Side-chain swaps in an antibody Fv modelled against ribosomal protein mL53

The target is the vertebrate large ribosomal subunit protein mL53.

Target sequence: MAAPKALINLKAVKEIAVQFCPFLRNVRATREFLARVNVERVRKTNYACVLRTDVRHDGSAPCVTVSFNDDEKLVMKSERLLCEEMLSAVQKLCQQKEPPSDTKK

Starting Fv, numbered sequentially along each chain: VH: QVQLQQSGTELMRPGASVKISCKAFGYTFTLYFMNWMKQRPGQGLDWIGYIFSFNGKNTNNRKFKGKATLTVDRSSSTAYMELSSLTSEDSAVYYCARTGDSYGALAYWGQGTLVTVSA VL: DIVLTQSPTYLAVSLGQRATISCRASESLYYRGNNYLHWYQQKPGQPPKLLIYRASTLASGIPARFSGSGSRTDFTLTINPVETDDVATYYCQQALRLPLTFGSGTKLEIK

The two are predicted to dock like this:
Amino acid sequence: MAAPKALINLKAVKEIAVQFCPFLRNVRATREFLARVNVERVRKTNYACVLRTDVRHDGSAPCVTVSFNDDEKLVMKSERLLCEEMLSAVQKLCQQKEPPSDTKK
Amino acid sequence: QVQLQQSGTELMRPGASVKISCKAFGYTFTLYFMNWMKQRPGQGLDWIGYIFSFNGKNTNNRKFKGKATLTVDRSSSTAYMELSSLTSEDSAVYYCARTGDSYGALAYWGQGTLVTVSA
Amino acid sequence: DIVLTQSPTYLAVSLGQRATISCRASESLYYRGNNYLHWYQQKPGQPPKLLIYRASTLASGIPARFSGSGSRTDFTLTINPVETDDVATYYCQQALRLPLTFGSGTKLEIK
């Protein structure tokens, strides 16, 4: 059975910054990632999370940076990644940084 | 299929302003850049600038600084270009165009909007 | 700004013959294995139509009688054989640096 697609909860995320040079580099996965995090279902999980874009023309490789509330950063060199790989990495860190369930004693 | 539909012909007096629309169909509007070009009769094409539909940030050719203002309305998937302080030099056909996924090739064009500024 | 110089400005070619249009850039358009030079056809009353991108790649739906060649600063659009439907103005455009710039155009006519 194939694993379900990653679901993104932004509660632990302070900022997502997407840097890309769309005219000179392959940015397909980066563009897809931007689309997937900018849907209302994802945004409503934390409206305080800033979603920022930095469009370049210098030929630089695309880069997605996720800054967490604990000041840790995940830096993804998105030219070499699939969108699903990036979403999965973000989801894993978001889950690790949320407090344990209130059902724990 | 990608389609760009521009507003119709404008007959304008000197000193006025005009706002041209470019409605986008067939793709996710917020993920792409809209480019604008000017073509005077019998002449080549000038790139005015582009705007990222995601956040409305734009980059304009210095040649058009103070002349052209680019905006988007994401809810209607429409890009706009406003030309201010019109003169006879602004009489031209104006095009919107979207790039493909990369390489800066303008793969999809609107039908053009003729702006005529009376003497 | 990168200046694109097209030659000739006007070109008259007999039906069935070869047309050759030149575009010269003031700076190299080569970056990471690609030449950021594109070709467009514009018929009267119509928007430009993409023919060739990255110097030599044929755009979708464009007949194989159109071809592009060249590298860095010197580029050529070839139409062979020329047909009546090819009467138009042809533009090169660079996408390596902002501002995006176009050549001044080459108007093709049938003799």

All complex structures and binding outcomes described here are computed predictions, not measurements.

Round 1 applies VH Asn55→Trp/Thr99→Ser/Gly104→Ser and VL Tyr36→Arg to the starting Fv, the first template. VH Asn55 hydrogen-bonds to target Thr53, VH Thr99 rests against target Phe23, and VH Gly104 grazes it. VL Tyr36 contacts target Leu24 and hydrogen-bonds to its backbone. The variant is a far poorer predicted binder and is dropped. It cannot be placed reliably on the target, so no contacts explain the loss.

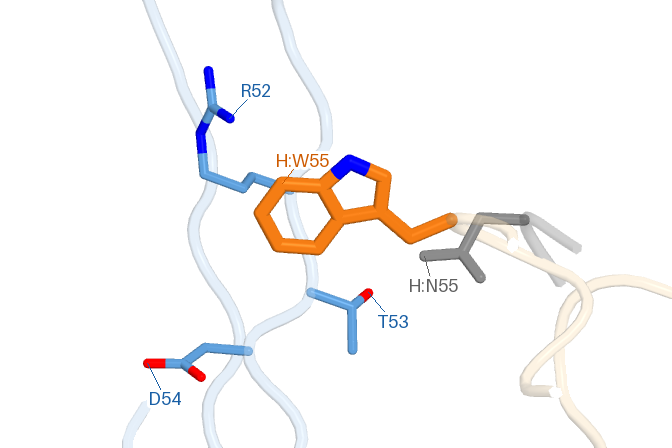
VH Asn55→Trp near target Arg52, Thr53 and Asp54, with the old side chain gray, the new one orange and target residues blue. Each close-up shows one of several predicted models, with close polar atoms joined by dashes; only those that persist from model to model count as bonds in the text.

Round 2 pairs VH Phe54→Leu with VL Tyr36→Leu. VH Phe54 lies across target Leu34, Asn38, Leu51 and Thr53, while VL Tyr36 holds target Leu24. The modelled interface deteriorates, and the template stays. VH Leu54 reaches only target Leu34, and VL Leu36 touches target Leu24 without the hydrogen bond. New contacts elsewhere apparently do not compensate for the loss of a broad ring and a hydroxyl.

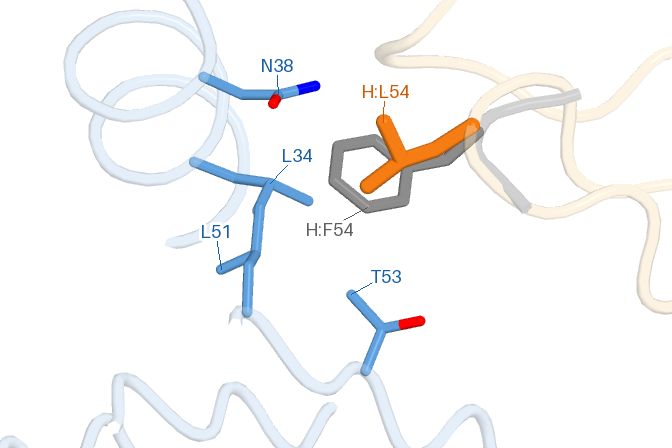
VH Phe54→Leu with target Leu34, Asn38, Leu51 and Thr53.

Round 3 makes VH Tyr32→Pro/Phe52→Leu and VL Arg32→Lys/Leu98→Pro. VH Tyr32 contacts target Arg31, and VH Phe52 covers target Phe20, Thr53 and Val55. VL Arg32 and VL Leu98 meet target Arg25 and His57, respectively. The set is predicted to impair binding and is discarded. Both new VH residues only skim the target, VL Lys32 keeps a positive charge beside target Arg25, and VL Pro98 adds contact with target Phe23. VH Leu31 loses its backbone hydrogen bond to target Arg31, perhaps because the adjacent proline reshapes the loop.

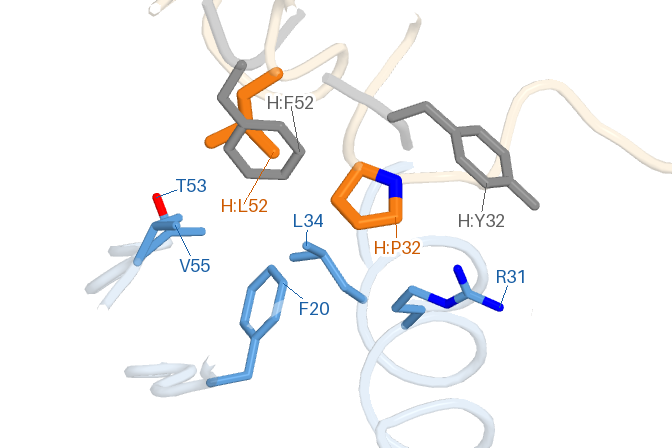
VH Tyr32→Pro/Phe52→Leu with target Phe20, Arg31, Leu34, Thr53 and Val55.

Round 4 tests VH Phe33→His/Tyr50→Leu/Thr99→Ser. All three original residues touch target Phe23, and VH Phe33 also meets target Pro22 and Val55. The result is inferior by the score and is not kept. Of the replacements, only VH Leu50 still holds target Phe23, so thinner packing around that ring is a likely cause.

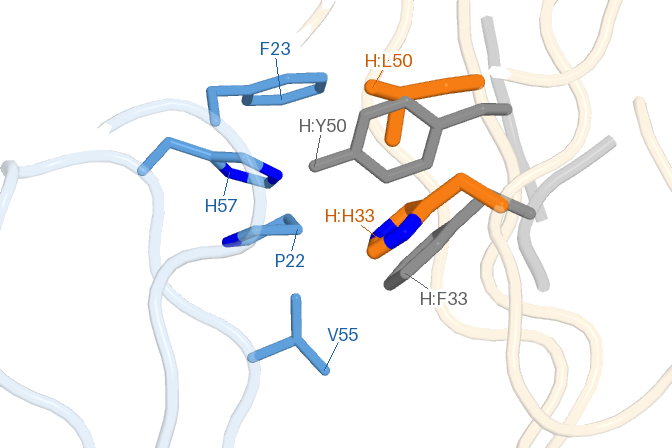
VH Phe33→His/Tyr50→Leu with target Pro22, Phe23, Val55 and His57.

Round 5 introduces VH Tyr50→Glu/Phe52→Tyr/Phe54→Val/Ser102→Tyr. The three original aromatics cover a patch that includes target Phe20, Phe23, Leu34, Leu51 and Val55, while VH Ser102 brushes target Pro22, Phe23 and Arg25. By the model, this variant is much less likely to bind, and the template stands. No dependable pose emerges, although adding charge and removing rings would plausibly disfavor such a nonpolar surface.

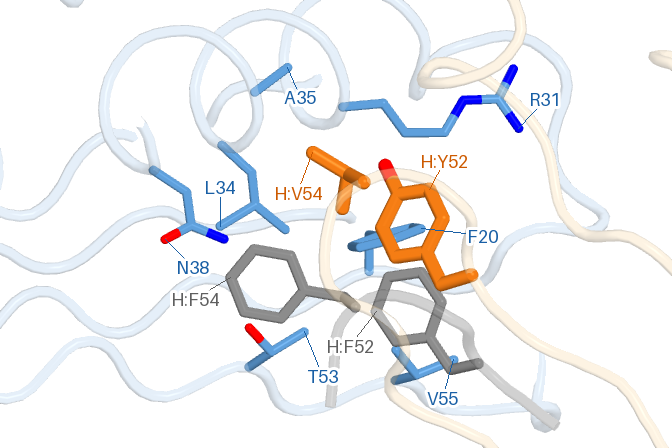
VH Phe52→Tyr/Phe54→Val with target Phe20, Arg31, Leu34, Ala35, Asn38, Thr53 and Val55.

Round 6 makes VH Tyr32→Phe/Asp101→Gln. VH Tyr32 leans on target Arg31, and VH Asp101 forms a salt bridge with target Arg28 and a backbone hydrogen bond to target Arg31. Predicted binding is essentially unchanged, so the template is retained. Both interactions with target Arg31 survive, and VH Gln101 lies against target Arg28. Neither the hydroxyl nor the salt bridge appears essential here.

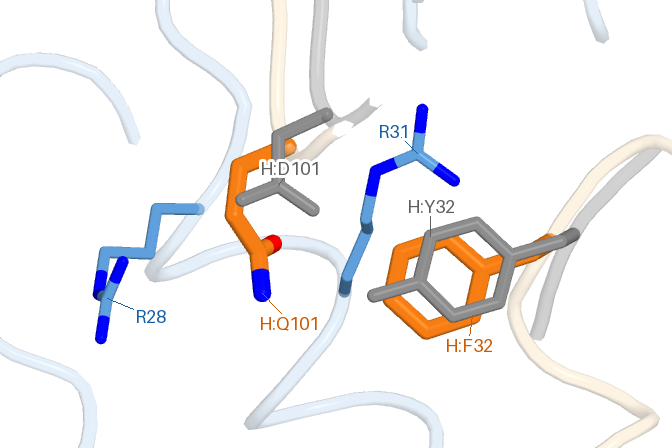
VH Tyr32→Phe/Asp101→Gln with target Arg28 and Arg31.

Round 7 combines VH Phe33→Lys/Phe52→Leu/Asp101→Ile. The two rings together contact target Phe20, Pro22, Phe23, Thr53 and Val55, and the aspartate engages target Arg28 and Arg31. The variant is far inferior by the score and is set aside. Its placement is too uncertain to assign contacts, but a lysine among nonpolar target residues may be costly.

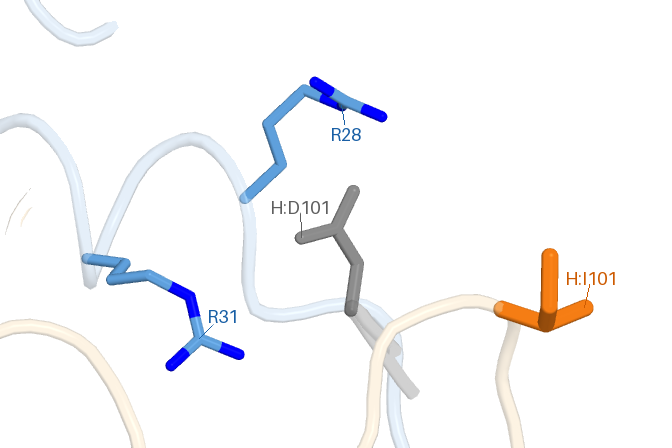
VH Asp101→Ile, laid onto the template's pose, with target Arg28 and Arg31.

Round 8 tests VH Thr99→Val/Ala107→Asp. VH Thr99 touches target Phe23, whereas VH Ala107 has no consistent target contact. The modelled interface improves, and this variant becomes the template. VH Val99 still meets target Phe23, and VH Asp107 gains no steady partner. Exchanging a hydroxyl for a methyl may suit the target's ring, but the contacts do not show which swap is responsible.

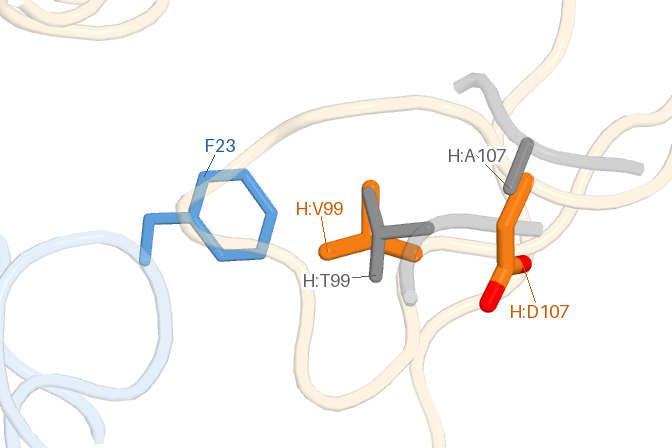
VH Thr99→Val/Ala107→Asp with target Phe23.

Round 9 applies VH Phe33→Pro and VL Tyr31→Phe/Ala95→Ser/Leu98→Phe. VH Phe33 contacts target Pro22, Phe23 and Val55, and VL Tyr31 hydrogen-bonds to the backbone of target Gly59. VL Ala95 grazes target Leu24, and VL Leu98 sits against target His57. The variant is a better predicted binder, and all four swaps are carried forward.

VH Pro33 keeps target Pro22 and Phe23, while VH Tyr50 picks up target Val55 and VH Asn35 reaches target Phe23. VL Phe98 spans target Phe23 and His57, VL Ser95 makes a backbone hydrogen bond to the latter, and VL Phe31 touches target Gly59 without bonding. Rearranged packing around target Phe23 and His57 may explain the gain, though no swap is isolated.

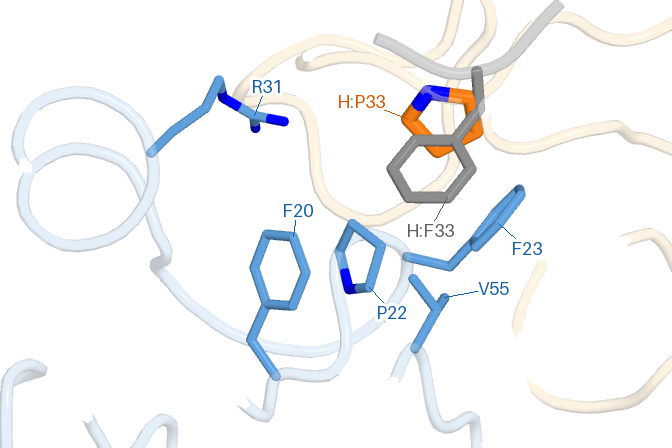
VH Phe33→Pro with target Phe20, Pro22, Phe23, Arg31 and Val55.

Round 10 makes the reversions VH Pro33→Phe/Val99→Thr and VL Phe31→Tyr/Phe98→Leu. VL Phe31 rests on target Gly59, and the other three all touch target Phe23. Together the swaps are predicted to impair binding, leaving the template unchanged. VL Tyr31 regains its hydrogen bond, and VH Thr99 and VL Leu98 still reach target Phe23, but VH Phe33 and VH Asn35 do not pack against it. Enclosing that ring seems to matter more than the restored bond.

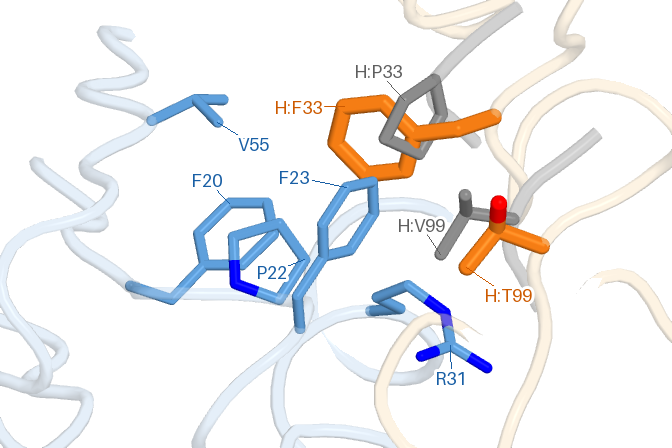
VH Pro33→Phe/Val99→Thr with target Phe20, Pro22, Phe23, Arg31 and Val55.

Round 11 introduces VH Thr30→Ser/Tyr32→Phe/Ser53→Ala. Of these, only VH Tyr32 has a steady partner, target Arg31. The variant is superior by the score and becomes the template. VH Phe32 keeps that contact, the other two gain none, and VH Phe52 lets go of target Thr53. The contacts do not explain the gain, which could reflect subtle changes in loop shape.

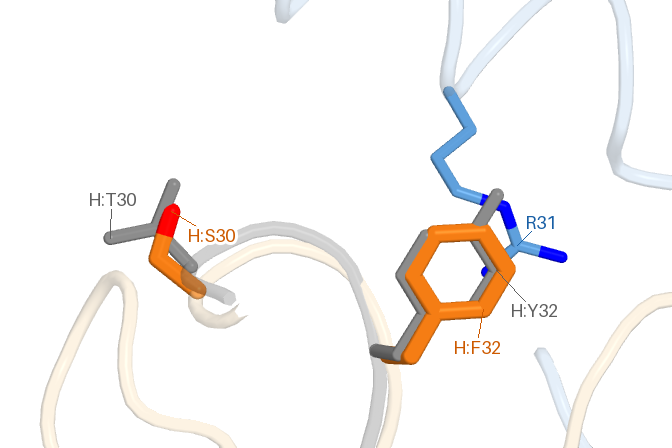
VH Thr30→Ser/Tyr32→Phe with target Arg31.

Round 12 pairs VH Leu31→Pro with VL Phe31→Trp. VH Leu31 lies along the target helix at Arg31, Leu34 and Ala35, with a backbone hydrogen bond to the arginine. VL Phe31 contacts target Gly59. The model makes this variant less likely to bind, and it is dropped. VH Pro31 retains only packing against target Arg31, while VL Trp31 takes over contact with target Arg25 from VL Arg32. Reduced coverage of the helix is the probable cost.

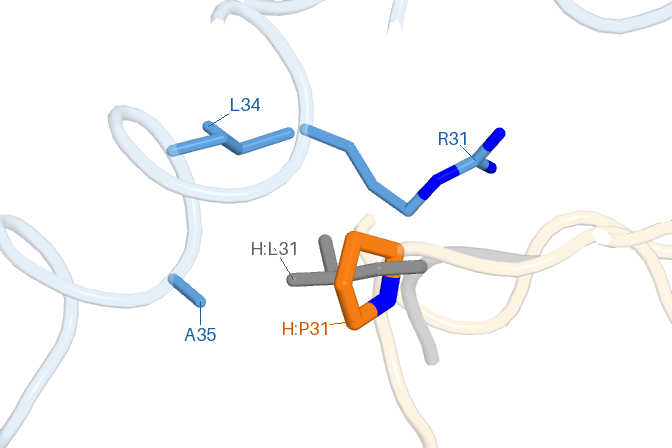
VH Leu31→Pro with target Arg31, Leu34 and Ala35.

Round 13 combines VH Asn35→Thr/Tyr50→Leu/Asn55→Arg with VL Arg32→His. VH Asn35 touches target Phe23, VH Tyr50 meets target Phe23 and Val55, VH Asn55 hydrogen-bonds to target Thr53, and VL Arg32 lies against target Arg25. The modelled interface deteriorates sharply, so the template stays. VH Thr35 loses target Phe23, VH Leu50 loses target Val55, and VH Arg55 bonds instead to the backbone of target Leu51. VL His32 scarcely reaches target Arg25. These losses probably outweigh any relief of charge repulsion.

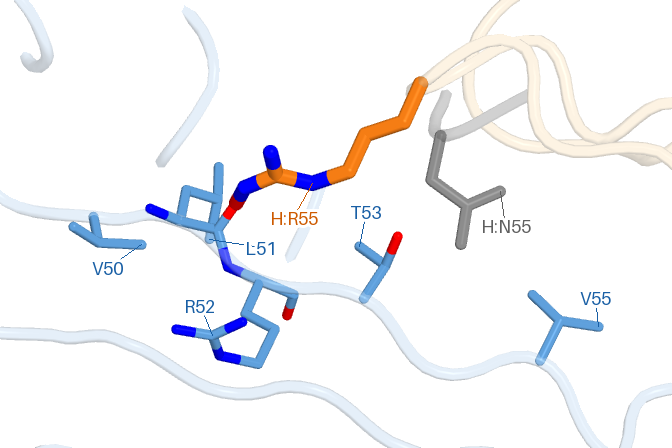
VH Asn55→Arg with target Val50, Leu51, Arg52, Thr53 and Val55.

Round 14 tests VH Asn55→Ser with VL Phe31→Trp. VH Asn55 hydrogen-bonds to the side chain and backbone of target Thr53, and VL Phe31 touches target Gly59. The variant is about level by the score and is not adopted. VH Ser55 gives up those bonds, VH Phe52 regains target Thr53, and VL Trp31 adds target Arg25. The swaps may each be tolerated or may offset one another. If they are tolerated, the proline is the likelier liability in round 12.

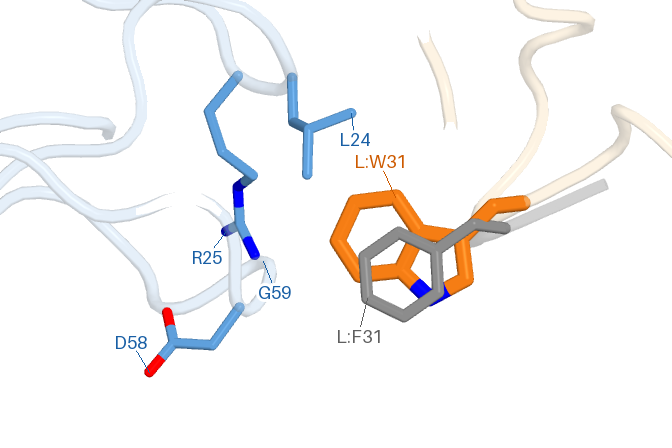
VL Phe31→Trp with target Leu24, Arg25, Asp58 and Gly59.

Round 15 makes VH Gly104→Ile and VL Tyr36→Lys. VH Gly104 shares a main-chain hydrogen bond with target Phe23, and VL Tyr36 bonds to the backbone of target Leu24. The pair is predicted to impair binding severely and is rejected. VH Ile104 touches both target residues and VL Lys36 touches target Leu24, but both hydrogen bonds disappear. Added bulk seems a poor substitute for bonding to this loop's backbone.

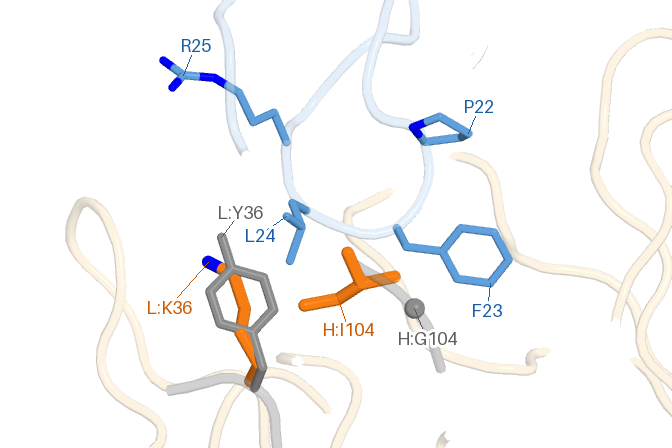
VH Gly104→Ile and VL Tyr36→Lys with target Pro22, Phe23, Leu24 and Arg25.

The best design is the template from round 11, a far better predicted binder than the starting Fv, with a confidently modelled interface. It carries VH Thr30→Ser/Tyr32→Phe/Phe33→Pro/Ser53→Ala/Thr99→Val/Ala107→Asp and VL Tyr31→Phe/Ala95→Ser/Leu98→Phe.

Final Fv: VH: QVQLQQSGTELMRPGASVKISCKAFGYTFSLFPMNWMKQRPGQGLDWIGYIFAFNGKNTNNRKFKGKATLTVDRSSSTAYMELSSLTSEDSAVYYCARVGDSYGALDYWGQGTLVTVSA VL: DIVLTQSPTYLAVSLGQRATISCRASESLYFRGNNYLHWYQQKPGQPPKLLIYRASTLASGIPARFSGSGSRTDFTLTINPVETDDVATYYCQQSLRFPLTFGSGTKLEIK

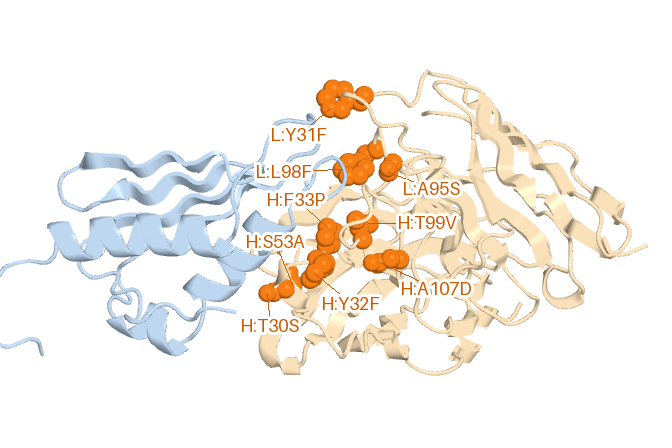
The final complex, with the target pale blue, the binder pale orange and side chains that differ from the start as orange spheres.

The predictions favor a largely nonpolar enclosure for target Phe23, formed by VH Pro33, VH Asn35, VH Tyr50, VH Val99 and VL Phe98. They also favor hydrogen bonds to the backbone of that target loop, from a compact VH Gly104 and from VL Tyr36. Aromatic rings at VH positions 52 and 54 cover the neighboring target strands, while VH Leu31 and VH Phe32 lie against the helix. Some polar positions look more permissive, with glutamine tolerated at VH 101 and serine at VH 55 in the combinations tried.

Because every swap is tested alongside others, these preferences remain inferences. With that limit, the predictions argue against shrinking the aromatics at VH 50, 52 and 54, placing charge at VH 33, VH 50 or VL 36, enlarging VH Gly104 or VH Asn55, and putting proline at VH 31 or 32.